A phenylalanine on a helix of the target, polyketide cyclase, lay at the heart of the binding site, near an exposed strand edge. The starting design, a 66-residue minibinder, paired its third strand with that edge and laid its first two strands against the helix.

Target sequence: MPYPQAKVIAYLADFAHAVDWDPGTVSCERLGEGTVGEGSRWHNVTEFRGRRTELTYRLDTYTPDRLVFSGVSKTAETTDDLSFTPGAGSTVITYHATIRFKGLSALASPVLHREFERLGDEITTTMPRAVAQALG

Starting binder sequence: PRRFRRSGELVVPDGNGRPVRVRFAQTIVIEDDDDDGYLTVTQFLQLESSDPFVVPRFRPRRVLFL

Predicted complex (target, then binder):
Amino acid sequence: MPYPQAKVIAYLADFAHAVDWDPGTVSCERLGEGTVGEGSRWHNVTEFRGRRTELTYRLDTYTPDRLVFSGVSKTAETTDDLSFTPGAGSTVITYHATIRFKGLSALASPVLHREFERLGDEITTTMPRAVAQALG
Amino acid sequence: PRRFRRSGELVVPDGNGRPVRVRFAQTIVIEDDDDDGYLTVTQFLQLESSDPFVVPRFRPRRVLFL
């Protein structure tokens, strides 16, 4: 409740801010010019365990209560679909994320399964304080 | 397809270190997409919180490095 929903959504819509809230983001630069809106794109570089991945993200949907991003890399296509429903004293957020891997990633199925169980167990990762300060 | 479901309540700090309750329901589905050689990971997540800024904590970014 410390921030109006419109400000939170506008902040998240500008994906260049990922450097503020994602410790793994090396850079996230806007491609093109103008006010952030539907069709805006970014070149994102992220790092995990010494490996780097580059993705092009595009903002596909930007409304007062919905954000949809798509991302493309050499190995994967992603979609992040967020809906916000404000209520009395709380917000209900629906987050549908899809990652589709190209090629033979399926051959690592047992390892993948274990990592996804770990992903489900690591929900409690601390939110970066820098994101809250940037809004404040 | 393999499915993982979790739900419950978490207490996470906001930007000032104050606790915020988050109710969540998460389903992760892993599908082998026919014989095309694609693997699809899908997260269906519903959150309820007084602070919607907790959403970034639930991005499945580590999947990009599989």
């Amino acid at each position: 409740m410390p921030y109006p929903q419109a400000k939170v959504i506008a902040y998240l819509a500008d994906f260049a801010h990922a450097v503020d809230w994602d410790p793994g983001t090396v850079s996230c630069e806007r491609l093109g010019e103008g006010t952030v809106g539907e069709g805006s794109r970014w070149h994102n570089v992220t790092e995990f365990r010494g490996r780097r991945t580059e993705l092009t993200y595009r903002l596909d949907t930007y409304t007062p209560d919905r954000l949809v991003f798509s991302g493309v890399s050499k190995t994967a296509e992603t979609t992040d679909d967020l809906s916000f429903t404000p209520g009395a004293g709380s917000t209900v957020i629906t987050y549908h994320a899809t990652i589709r891997f190209k090629g033979l990633s399926a051959l690592a199925s047992p390892v993948l399964h274990r990592e996804f169980e770990r992903l489900g167990d690591e929900i409690t990762t601390t939110m970066p304080r820098a994101v809250a300060q940037a809004l404040g | 397809p393999r499915r993982f479901r979790r739900s419950g309540e978490l207490v996470v700090p906001d930007g000032n270190g104050r606790p915020v309750r988050v109710r969540f329901a998460q389903t992760i589905v892993i599908e082998d997409d026919d014989d095309d050689g694609y693997l699809t990971v899908t997260q269906f997540l519903q959150l309820e919180s007084s602070d919607p800024f907790v959403v970034p904590r639930f991005r499945p970014r580590r999947v990009l490095f599989l």

All structures were modeled, and every effect on binding was a prediction drawn from them, not a measurement. Each mutant was built from the best design so far, termed the reference. Mutated residues belonged to the binder and their contact partners to the target, including that phenylalanine, F116.

## Mutant 1

Y38->I + D51->L replaced a third-strand tyrosine lying against target R100 and K102 and a loop aspartate without a steady partner. Predicted affinity stood below that of the reference. I38 kept only R100, L51 found no partner, and the pose shifted. A branched side chain may have covered the two long basic residues less well than a ring.

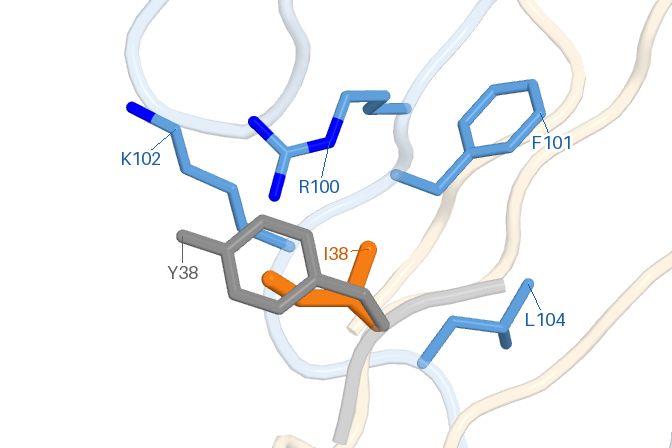
Y38->I near target R100 and K102, with the old side chain gray, the new one orange and target residues blue. Only one of the repeated predictions is pictured each time, with dashes for its possible hydrogen bonds; some don't hold up in repeat predictions, and the text doesn't count them.

## Mutant 2

F4->Y + Q26->L altered a first-strand ring touching target H113 and E117 and a second-strand glutamine grazing G120 and I123. The pair outperformed the reference in the predictions and was carried forward. In a shifted pose, Y4 hydrogen-bonded to D121, L26 rested on G120, and binder residues 12 to 14 gained helix contacts. The added hydroxyl and the nonpolar cover over glycine could each have helped.

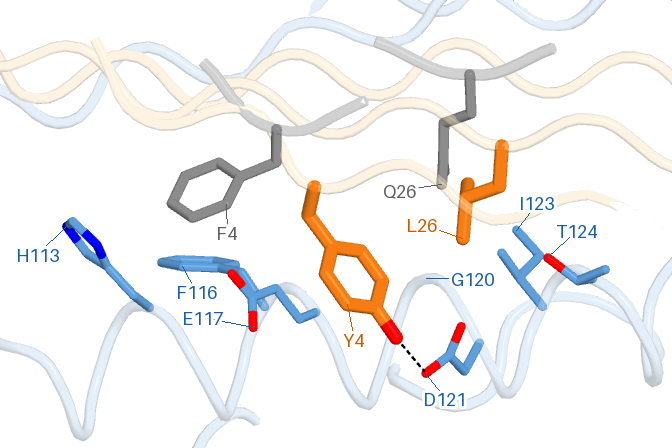
F4->Y + Q26->L near target E117, G120 and D121.

## Mutant 3

Before V12->Q + G15->T + Q43->I, the valine touched target P128 and R129, while the other two made backbone bonds to A132 and A97, respectively. The mutant was expected to bind worse. I43 added Y95 and F116, but Q12 lost R129 and T15 lost its backbone bond as the pose moved. Loosening at the helix end probably outweighed the new packing.

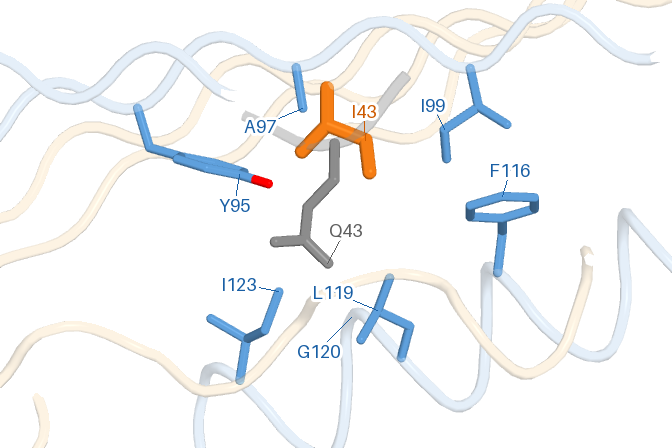
Q43->I near target Y95, A97 and F116.

## Mutant 4

Y38->W + T42->I + Q43->I changed third-strand residues that respectively touched target R100 and K102, skimmed H96 to T98, and paired with A97. Computed affinity fell below the reference. W38 added E77 and F101, and I43 added Y95, but the binder shifted and its Y4 lost D121. The local gains apparently came at the helix's expense.

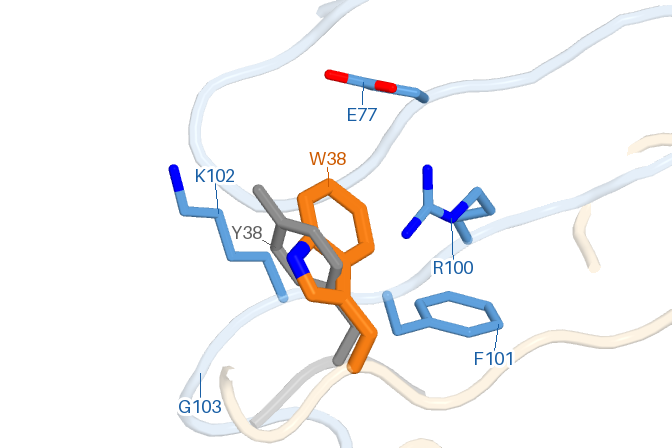
Y38->W near target E77, R100 and K102.

## Mutant 5

F24->Y + Y38->W + Q43->V combined mutations at the R100/K102 and A97 contacts with one at a ring resting on target T124. This set was predicted to underperform the reference by a wide margin. Y24 scarcely reached T124, and in the altered pose binder V12 left P128 and R129. The hydroxyl may have been poorly accommodated, although its effect was not isolated.

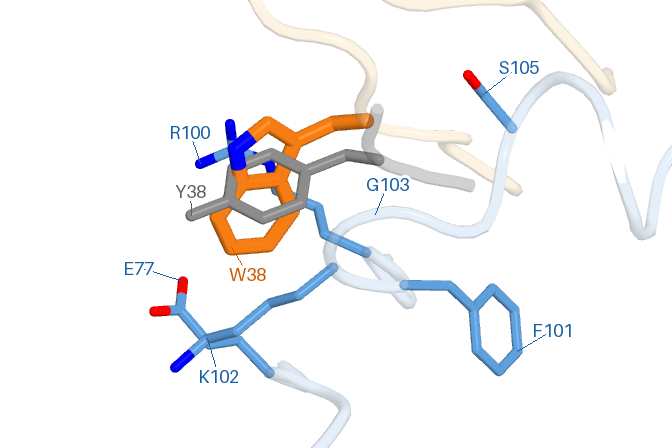
Y38->W near target E77, F101 and K102.

## Mutant 6

G37->P + Y38->W replaced a glycine hydrogen-bonded to target G103, L104 and S105, along with the tyrosine on R100 and K102. The mutant was modeled to bind worse. P37 lost S105, and despite broader W38 contacts the pose moved and binder Y4 again lost D121. Either proline's constrained backbone or tryptophan's bulk could have been responsible.

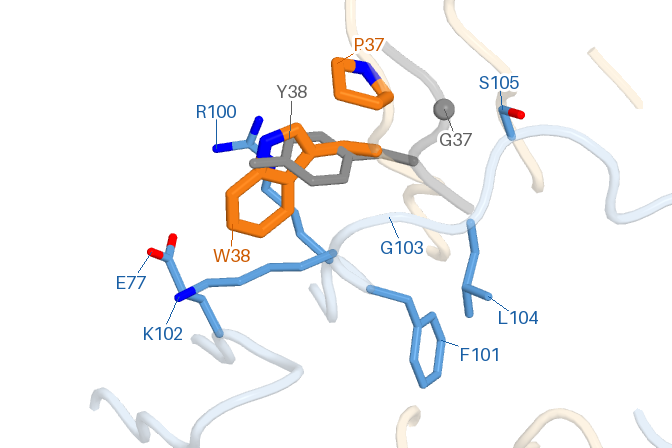
G37->P + Y38->W near target R100 to S105.

## Mutant 7

R2->K + V12->D + T40->L acted on a salt bridge to target E117, packing against P128 and R129, and a contact with R100, respectively. Predicted affinity stood far below the reference. K2 touched H113 without the bridge, D12 had no steady partner, and L40 added T98 in a shifted pose. Aspartate probably suited the nonpolar proline ring poorly, and the lost bridge may have compounded this.

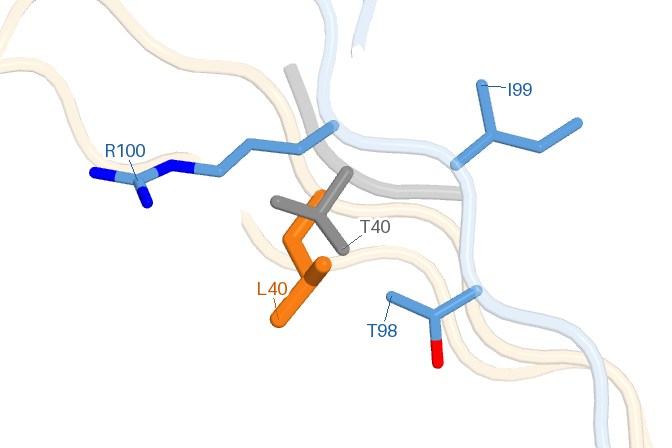
T40->L near target T98 and R100.

## Mutant 8

Before L10->R + I30->T + L39->F, L10 touched target T124, I30 touched H113 and F116, and L39 lay against F101 and L104. The set surpassed the reference in predicted binding and replaced it. R10 hydrogen-bonded to T124 and T125, and T30 to H113. F39 kept its backbone bond to F101 while contacting L104, A108, L112, H113 and F116. Both polar matching and fuller hydrophobic packing plausibly contributed.

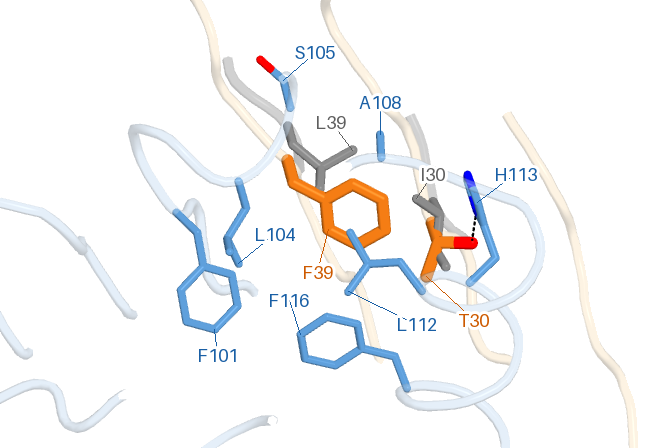
I30->T + L39->F near target L112, H113 and F116.

## Mutant 9

T42->I + F44->T changed a threonine skimming target H96 to T98 and a ring resting on H96. The mutant was expected to bind about equally well, and the reference was kept. I42 remained peripheral, while T44 hydrogen-bonded to H96, perhaps compensating for the missing ring.

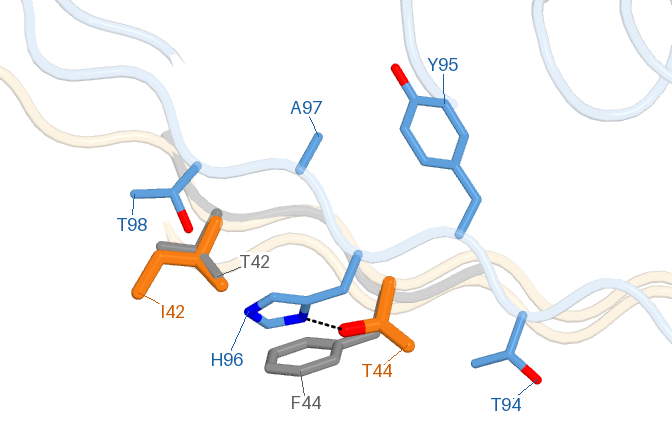
T42->I + F44->T near target H96 and T98.

## Mutant 10

Y38->W + Q43->I + F44->T revisited the contacts with target R100/K102, A97 and H96. Computed affinity lay below the reference. W38 again added E77 and F101, while neighboring binder F39 lost L104. Tryptophan was a plausible cause, since every mutant carrying it fared worse, but it was never tested alone.

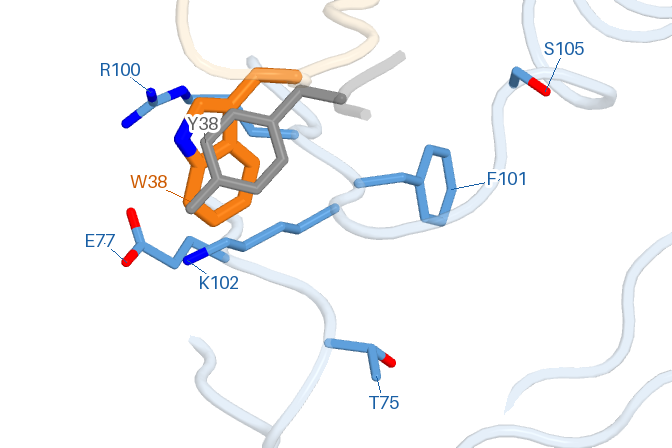
Y38->W near target E77, R100 and F101.

## Mutant 11

Before G37->P + T42->I + Q43->I, G37 bonded to target G103 and S105, T42 grazed H96 to T98, and Q43 paired with A97. The set roughly matched the reference in the predictions and was not retained. P37 now paired with F101 and I43 with Y95, suggesting that the strand had slipped by two residues, trading old contacts for comparable new ones.

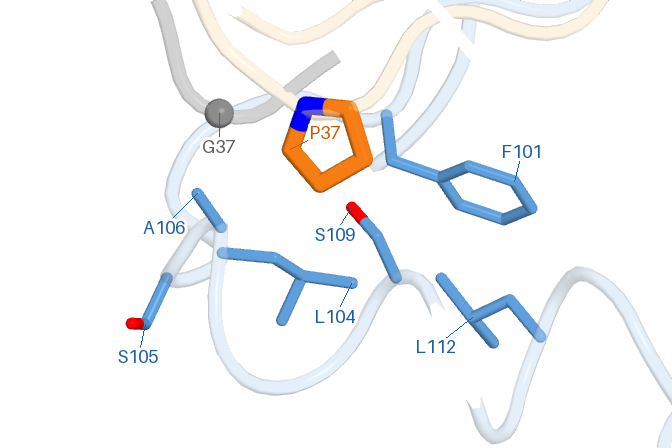
G37->P near target F101, L104 and L112, with the old binder laid onto the new pose.

## Mutant 12

R2->E + Y4->L + F44->Y changed the residues that salt-bridged target E117, hydrogen-bonded to D121 and touched H96, respectively. Weaker binding was predicted. Y44 kept H96, but E2 lost the bridge and L4 lost D121. Charge reversal and removal of the hydroxyl likely suited this acidic stretch poorly, even though binder R10 gained a bridge to D121.

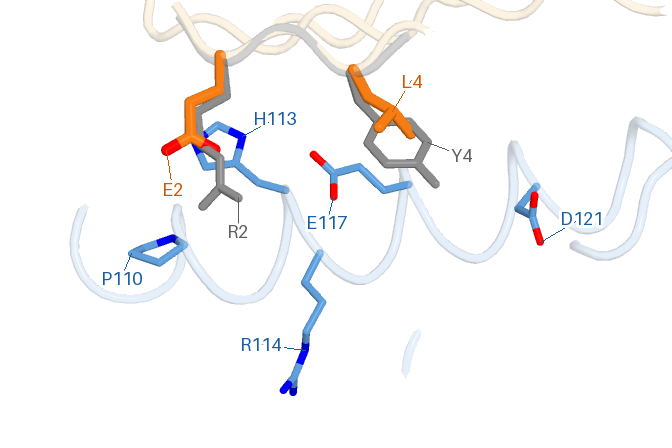
R2->E + Y4->L near target H113, E117 and D121.

## Mutant 13

Before R6->Y + L45->I + Q46->T, R6 bridged to target D121, L45 paired with Y95, and Q46 touched V92 and hydrogen-bonded to T94. Modeled affinity dropped below the reference. I45 added I123 and T124, but Y6 merely rested on D121, T46 made little contact, and binder Y4 lost its hydrogen bond. The extra packing apparently could not repay the polar losses.

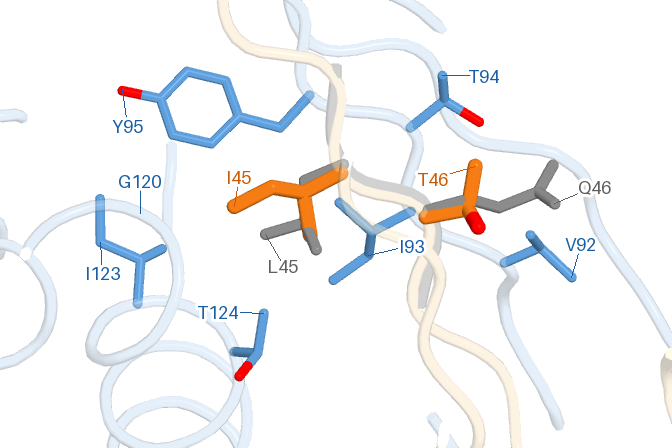
L45->I + Q46->T near target T94, Y95 and I123.

## Mutant 14

F44->T + S49->P replaced residues touching target H96 and M1. The pair was computed to perform about as well as the reference, which was kept. T44 again hydrogen-bonded to H96, and P49 met P2 and S90. Proline was probably tolerated because it sat at the strand's end.

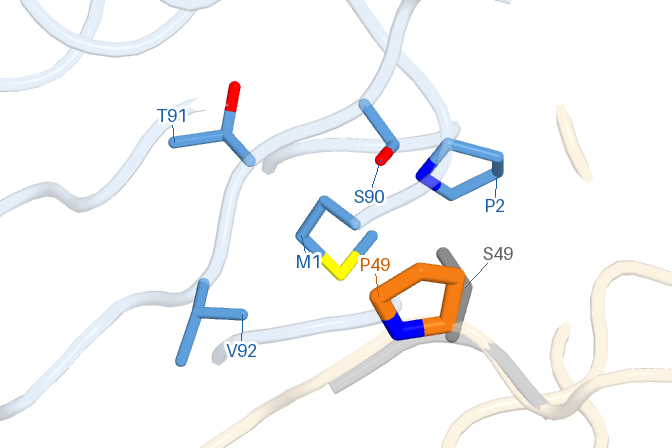
S49->P near target M1, P2 and S90.

## Mutant 15

R10->N + D14->S shortened first-strand residues that bonded to target T124 and T125 and touched A132 and G136, respectively. The mutant was expected to bind far worse. N10 still bonded to both threonines but lost packing on T125, S14 lost G136, and the pose shifted. Side-chain reach may have mattered, though these contacts did not fully explain so large a decline.

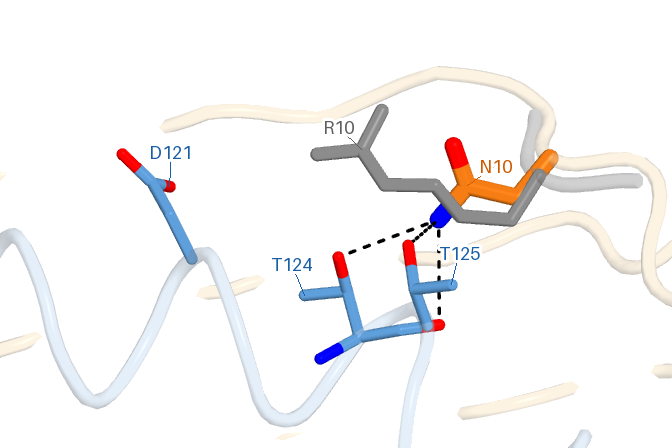
R10->N near target D121, T124 and T125.

## Mutant 16

D33->P + T40->I + F44->V altered a marginal contact with target S105 and packing against R100 and H96. Predicted affinity stood about level with the reference, which remained in place. P33 had no steady partner, while I40 and V44 kept theirs, suggesting permissive positions.

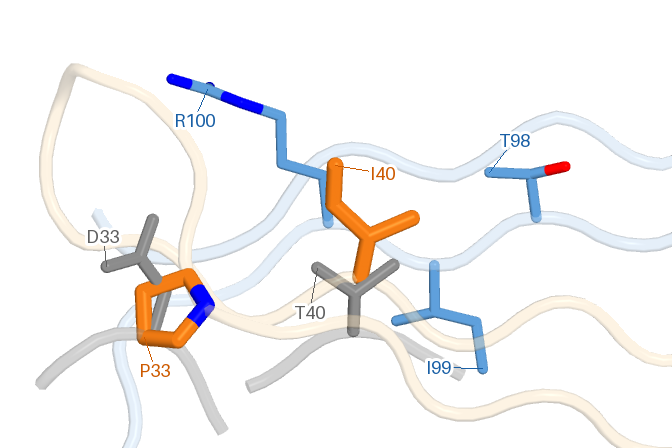
D33->P + T40->I, shown with target T98, I99 and R100.

## Mutant 17

Before L26->A + F39->L + F44->P, L26 covered target G120 and T124, F39 occupied the patch around L112 and F116, and F44 touched H96. The set fell far short of the reference in the predictions. No reliable pose emerged, so contacts could not be assigned. Smaller side chains may have weakened packing, and a mid-strand proline may have disrupted the sheet.

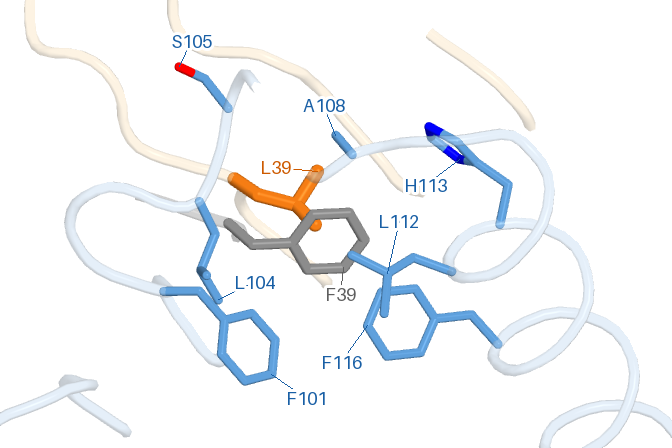
F39->L near target L104, L112 and F116.

## Final design and target preferences

Mutant 8 was the best design, carrying F4->Y + L10->R + Q26->L + I30->T + L39->F. It was predicted to bind far better than the start, with a confidently modeled interface.

Final binder sequence: PRRYRRSGERVVPDGNGRPVRVRFALTIVTEDDDDDGYFTVTQFLQLESSDPFVVPRFRPRRVLFL

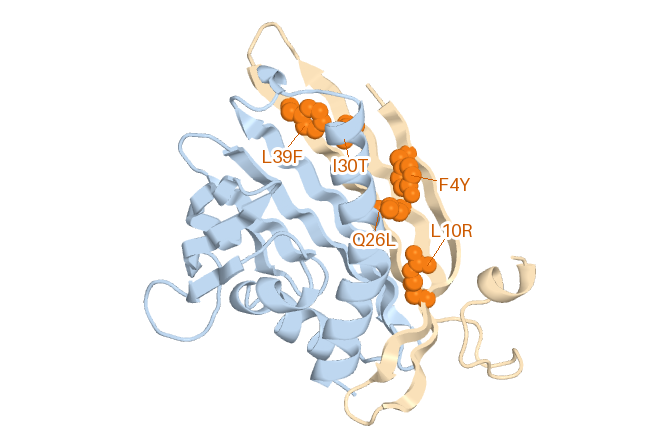
The final complex, with the target pale blue, the binder pale orange and side chains differing from the start as orange spheres.

The predictions favored a binder whose residues 37 to 47 paired along the target's edge from G103 to I93, with a large hydrophobic ring at 39 reaching target F116. Along the helix, they favored nonpolar binder V12, F24 and L26 beside matched polar groups: R2 for target E117, Y4 and R6 for D121, R10 for T124 and T125, and T30 for H113.

Binder positions 40, 42 and 44 tolerated some variation. The predictions disfavored sets that put isoleucine or tryptophan at 38, made 12 or 24 more polar, shortened 10 and 14, removed partners of the target's acidic residues, or combined smaller side chains at 26 and 39 with proline at 44. Because mutations always came in groups, these single-position preferences remained inferences.